The target, a DUF1573 domain-containing protein from Alistipes: MDRDSISNQYREHAITWFESNTAPLYTYLNAELLQSDTTKTAKIEFDTKMVDFGEISIKAPNKKVIKYSNTGNAPLVIVSALTSCSCIKVTWEQKPLLTGQVGEICITYNGSEENLGAFNRSIILITNATKRNEILTAKGQATL

The starting minibinder, 63 residues long: GRKYSKKESERRIRFYLKVLYPVLVEMIGDKKEAYRFVKNMEKKFLKNGDEEKLFFIVKQFFN

Here is the predicted structure of the unmutated complex.
């Protein structure tokens, strides 16, 4: 069985399983995300999609904030944030962001001596906006 | 219903990430960074066996 055949088979099975399962609270929220009315959509906009930490010490707390807003006509939810390195932690406002409201994404660099030097890491946000995924960038120079 | 065994959950997690990798390469435009994403996600999701959450996340790249 080749990779493409396996992929299609698992995708369909997992979707059916996920949709028919009774779920914890986070699954309820995800189900509402999947059922949005096509005439009412969330749209996310950022003040910047790149943060530059500059030169920072791994011994200090290193945080940057990105502000974002909902310019759509349905509540905006950030579902998840994926990072390419555990040295980057991303937190955001859990409540749905209503039309016109502004939220904050906090990006924390928590590196170790193994992560010293220049870094340029991607962050992918998964949202309920029409463009489901957004790429942000965190860069800087980590020192002792 | 019951969740999959640990072994089956791990198999599913690795499969979902294998499917996601080429999409990340195209999206990010950097094979090394896309690979770092996959490895970091693998580490995170294998630890807790949370294949259902990973499937939901991966699905978002195909809709």
């Amino acid at each position: 069985m080749d990779r493409d055949s396996i992929s299609n088979q698992y995708r369909e099975h997992a979707i059916t399983w996920f949709e028919s399962n009774t779920a914890p609270l986070y699954t309820y929220l995800n189900a509402e995300l999947l059922q949005s009315d096509t005439t009412k959509t969330a749209k996310i906009e950022f003040d910047t999609k790149m943060v530059d930490f500059g030169e920072i010490s791994i011994k200090a707390p290193n945080k940057k904030v990105i502000k974002y807003s909902n310019t759509g006509n349905a509540p905006l939810v950030i579902v998840s944030a994926l990072t390419s390195c555990s040295c980057i932690k991303v937190t955001w406002e859990q409540k749905p962001l209503l039309t016109g409201q502004v939220g904050e994404i906090c990006i924390t660099y928590n590196g170790s001596e193994e992560n010293l030097g220049a870094f340029n890491r991607s962050i992918i946000l998964i949202t309920n906006a029409t463009k489901r995924n957004e790429i942000l960038t965190a860069k800087g120079q980590a020192t002792l | 219903g019951r969740k999959y065994s640990k072994k089956e959950s791990e198999r599913r997690i690795r499969f979902y990430l294998k499917v996601l990798y080429p999409v990340l390469v195209e999206m990010i435009g950097d094979k090394k960074e896309a690979y770092r994403f996959v490895k970091n996600m693998e580490k995170k999701f294998l630890k807790n066996g949370d294949e259902e959450k990973l499937f939901f996340i991966v699905k978002q790249f195909f809709n």

The site centres on target strands bearing hydrophobic V79, L82, I124, I126 and I135, bordered by polar R121, S122 and N133 and the loop at T83 and S84. All structures are computed, and each change is judged by how a prediction model rates the interface, not by measurement. Replacements are always in the binder, and the parent sequence is the best design so far.

## Variant 1

M27 touches target I124, N133 and I135, while F37 covers target L82 to S84 and S122 to I124. What do M27W and F37T do together?

Prediction: The variant binds far worse in the model, which cannot place it reliably. Added bulk at 27 or lost packing at 37 could be responsible.

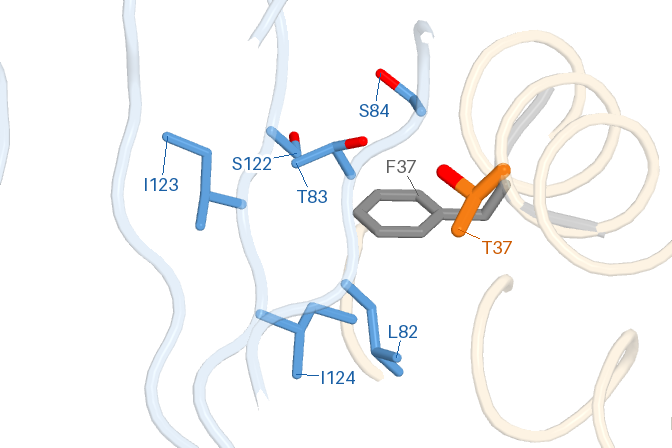
F37T on the parent's pose, with the old side chain gray, the new one orange and target residues, including L82, S84 and I124, blue. These views use one predicted model apiece and draw its polar contacts as dashes; the text follows the consensus of the predictions, so the two can differ.

## Variant 2

What if M27R puts a charge where methionine meets target I124, N133 and I135?

Prediction: Computed affinity rises, and M27R is kept. The binder shifts, and R27 hydrogen-bonds to the side chain and backbone of target N133 while still touching I135. These bonds probably outweigh repulsion from nearby target K131.

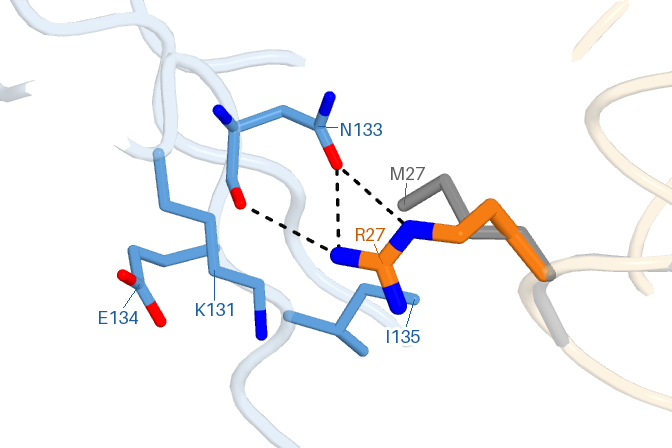
M27R beside target K131, N133 and I135.

## Variant 3

E33 hydrogen-bonds to target S84 and the S122 backbone and forms a salt bridge with R121; K59 grazes target F18. How do E33Y and K59M fare?

Prediction: This is expected to be a much weaker binder, with no dependable placement. Losing the glutamate's polar contacts is a likely cause, though the pair does not isolate it.

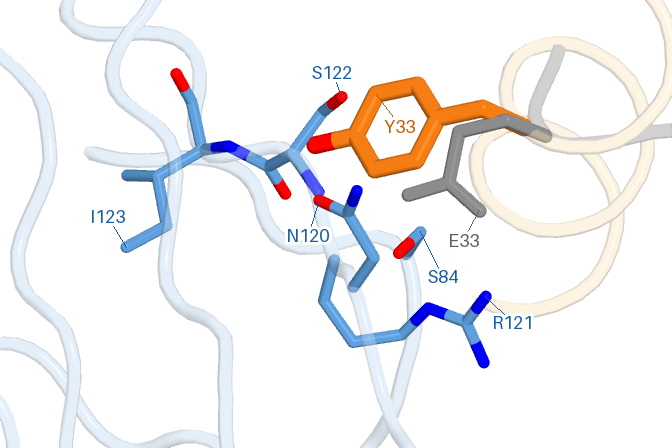
E33Y on the parent's pose, near target S84, R121 and S122.

## Variant 4

What about E33N alone, a shorter, neutral side chain where glutamate meets target S84, R121 and S122?

Prediction: Modelled affinity falls sharply, and the docking becomes uncertain. Polarity alone seems insufficient without glutamate's reach, charge or both.

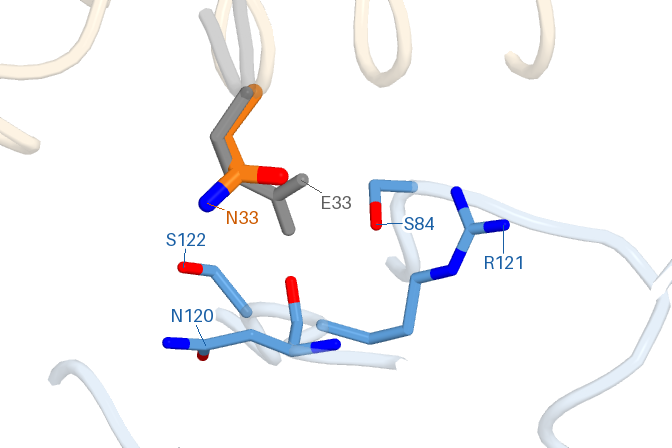
E33N near target S84, R121 and S122.

## Variant 5

F37 spans target L82 to S84 and S122 to I124, and E52 rests against target P24. What follows from F37I and E52G?

Prediction: The pair comes out ahead and joins the parent sequence. I37 touches target S84 and I124, G52 skims H13, and binder I28 gains contact with I124, although E33 loses its salt bridge. A smaller hydrophobic residue may let the helices settle better, but neither replacement can be credited alone.

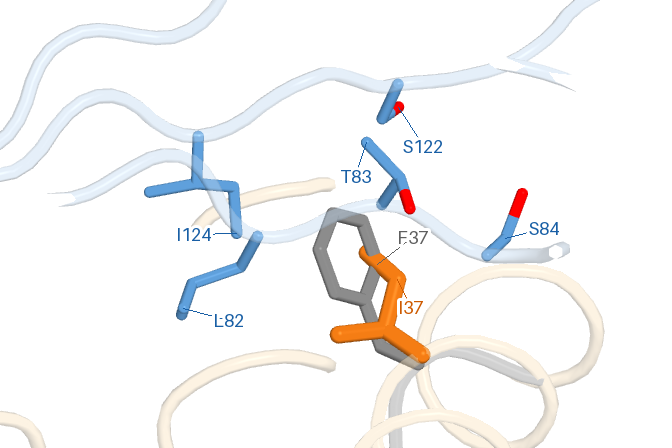
F37I among target L82, S84 and I124.

## Variant 6

R27 hydrogen-bonds to target N133, and F56 leans on target V79. How does the binder respond to R27F and F56Y?

Prediction: It is expected to bind far worse, and no trustworthy arrangement emerges. Phenylalanine cannot supply arginine's hydrogen bonds, though the added hydroxyl at 56 may also matter.

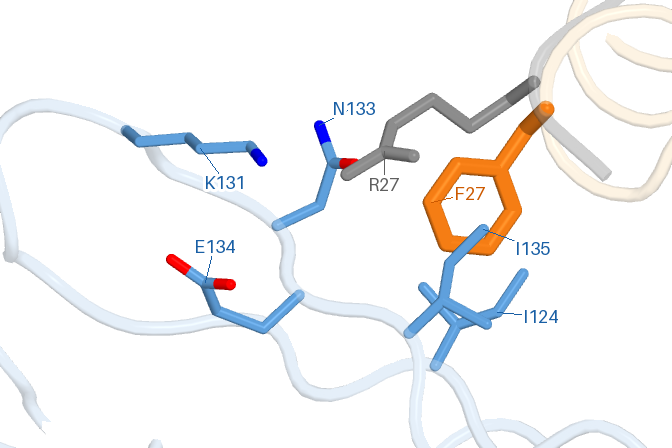
R27F on the parent's pose, near target I124, N133 and I135.

## Variant 7

V19 has no lasting contact with the target. What does V19W bring?

Prediction: Computed affinity falls, so valine stays. W19 reaches target I6, outside the main site, but that contact does not explain the decline.

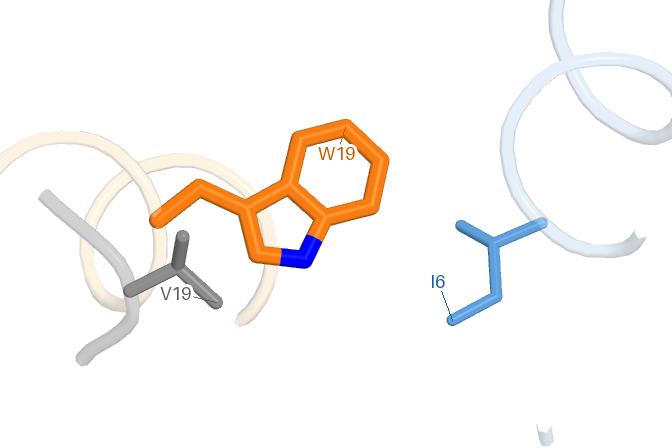
V19W next to target I6.

## Variant 8

Y16 only brushes target H13. Does removing its ring with Y16S matter?

Prediction: Expected binding is about the same, and the parent sequence stands. In a shifted pose, S16 hydrogen-bonds to target Y10 and binder E26 forms a salt bridge with target R3. These peripheral contacts seem to offer little net benefit.

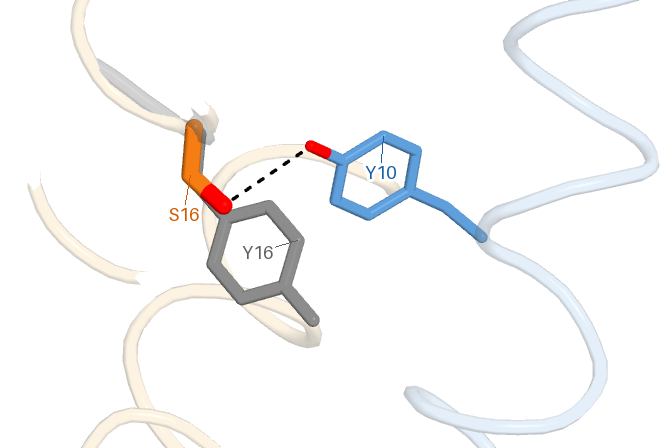
Y16S next to target Y10.

## Variant 9

F61 lies against target L82, I124, I126 and N133. What is the effect of F61Q?

Prediction: The variant comes out far behind, without a reliable binding position. A polar amide is probably a poor substitute for a ring covering this largely hydrophobic patch.

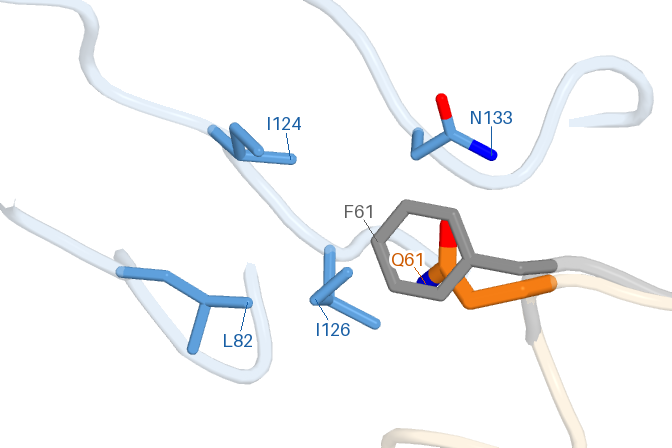
F61Q on the parent's pose, over target L82, I124, I126 and N133.

## Variant 10

How does F61L, a smaller hydrophobic residue on the same patch, compare with the parent sequence?

Prediction: It is expected to be a weaker binder, so F61 remains. The pose moves, and L61 retains target I126 and N133 but loses L82 and I124. The ring's breadth appears to matter as well as its hydrophobicity.

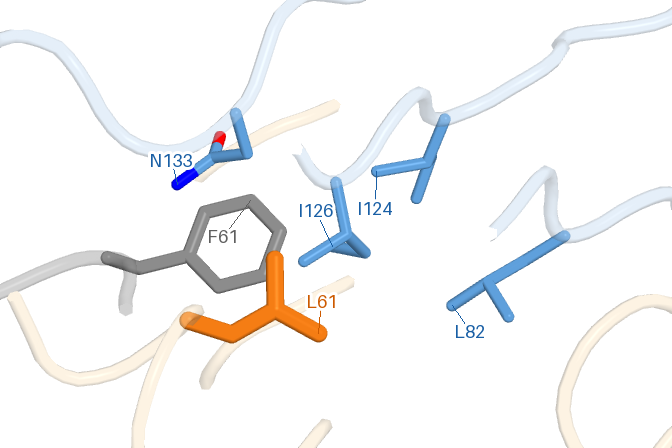
F61L with target L82, I124, I126 and N133.

## Variant 11

M41 sits against target L82. What happens with M41Q?

Prediction: Modelled affinity rises, and M41Q is carried forward. Q41 still touches target L82 and adds a hydrogen bond to the T83 backbone, while a shift brings binder R12 onto target W17. Glutamine plausibly suits this boundary between a hydrophobic side chain and exposed backbone.

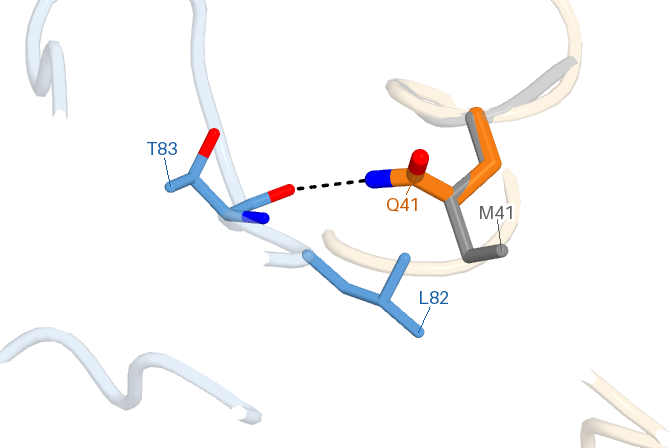
M41Q beside target L82 and T83.

## Variant 12

R2, in a loop at the binder's start, makes no consistent target contact. What does R2K change?

Prediction: Computed affinity is essentially level, and R2 is retained. K2 just reaches target T16, and some outlying contacts disappear as the pose moves. Keeping the charge at a peripheral position probably disturbs little that matters.

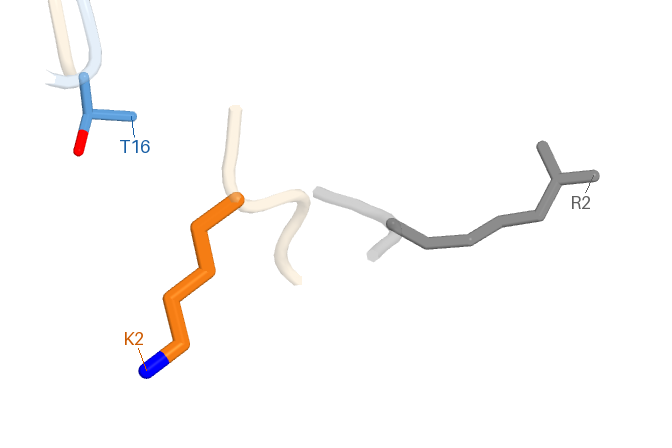
R2K near target T16.

## Variant 13

R36 touches target S84, close to the positive R121, and F55 contacts target F18. Where do R36L and F55R lead?

Prediction: The variant is expected to bind better and becomes the parent sequence. L36 keeps the S84 contact, R55 has no stable partner, and the repositioned binder sets K53 against target Y28. Relief of repulsion with R121 is a plausible reason, but neither replacement is tested alone.

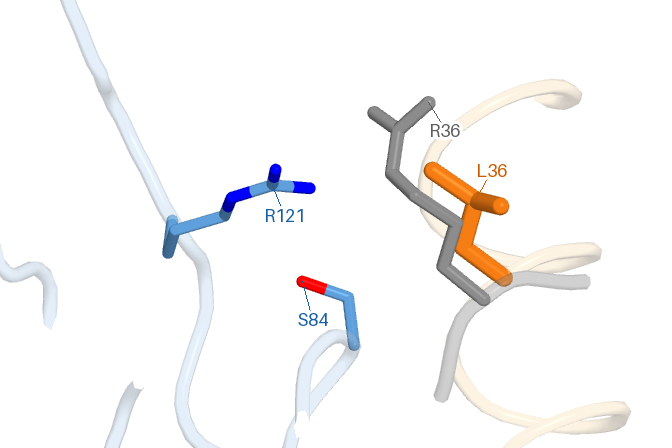
R36L beside target S84 and R121.

## Variant 14

R27 hydrogen-bonds to target N133 and touches I135, near the positive K131. How does R27L fare?

Prediction: It comes out behind, and arginine stays. In a shifted pose, L27 contacts target I124, N133 and I135, as methionine did. Hydrogen bonding to N133 again seems worth more than hydrophobic contact here.

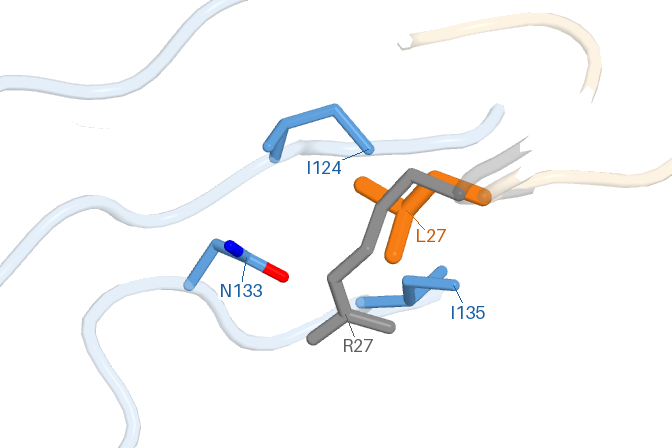
R27L against target I124, N133 and I135.

## Variant 15

K53 rests on target Y28, and I57 fits against target S80, L82 and I126. What do K53R and I57F do?

Prediction: Computed affinity falls steeply, and neither is kept. R53 only grazes target V79, F57 keeps isoleucine's partners, and binder F56 loses target Y28 and A31. The larger ring may displace the third helix, though K53R could contribute.

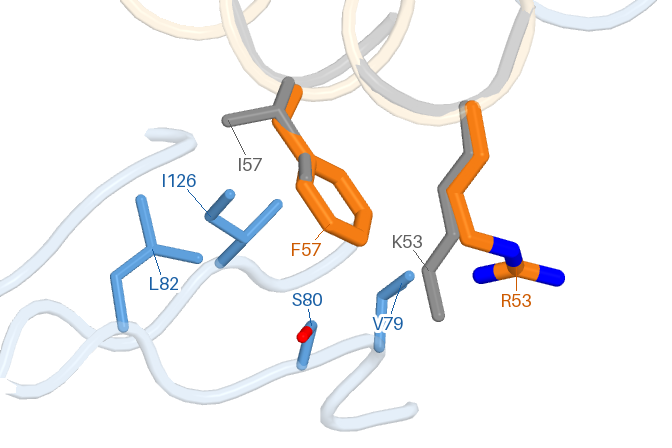
I57F and K53R near target V79, S80, L82 and I126.

## Variant 16

F61 now touches target I124, I126 and N133. What does F61Q do in this parent sequence?

Prediction: It is expected to bind worse. Q61 makes only faint contact with target I126 and N133. Binder Q41 and Q60 gain hydrogen bonds to the target backbone, but these apparently cannot offset the lost packing.

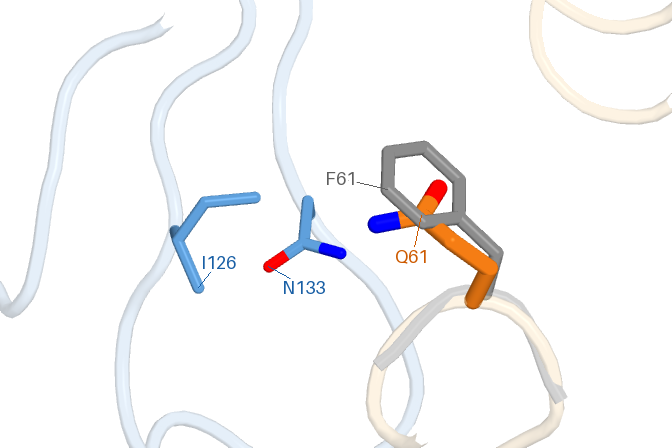
F61Q near target I126 and N133.

## What does this target want from a binder?

The best design is variant 13, predicted to bind far better than the start. It carries M27R, R36L, F37I, M41Q, E52G and F55R.

Its sequence: GRKYSKKESERRIRFYLKVLYPVLVERIGDKKEAYLIVKNQEKKFLKNGDEGKLRFIVKQFFN

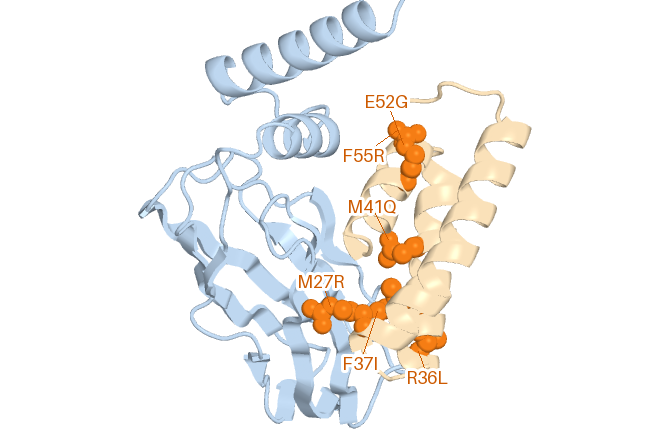
The final complex, with the target pale blue, the binder pale orange and side chains that differ from the start as orange spheres.

The predictions favor a hydrophobic centre, with a broad aromatic F61 over target I124 and I126, supported by F56 and I57. Around it they favor long polar side chains: R27 bonding to target N133, and E33 to S84, R121 and S122. Binder N40 also bonds to target T83, and Q60 to Q35 and R132, though neither is varied. Glutamine is preferred to methionine at 41, although its hydrogen bond is absent from the final model.

Aliphatic L36 and I37 appear to suit the target's S84 loop, but that evidence comes from paired replacements. The same caution applies to the poor results with aromatic residues at 27 and 57. The predictions most clearly discourage trading E33 for a short neutral side chain, making F61 smaller or polar, and exchanging R27's hydrogen bonds for hydrophobic contact. Extra contacts near the target's N-terminus bring no predicted gain by themselves.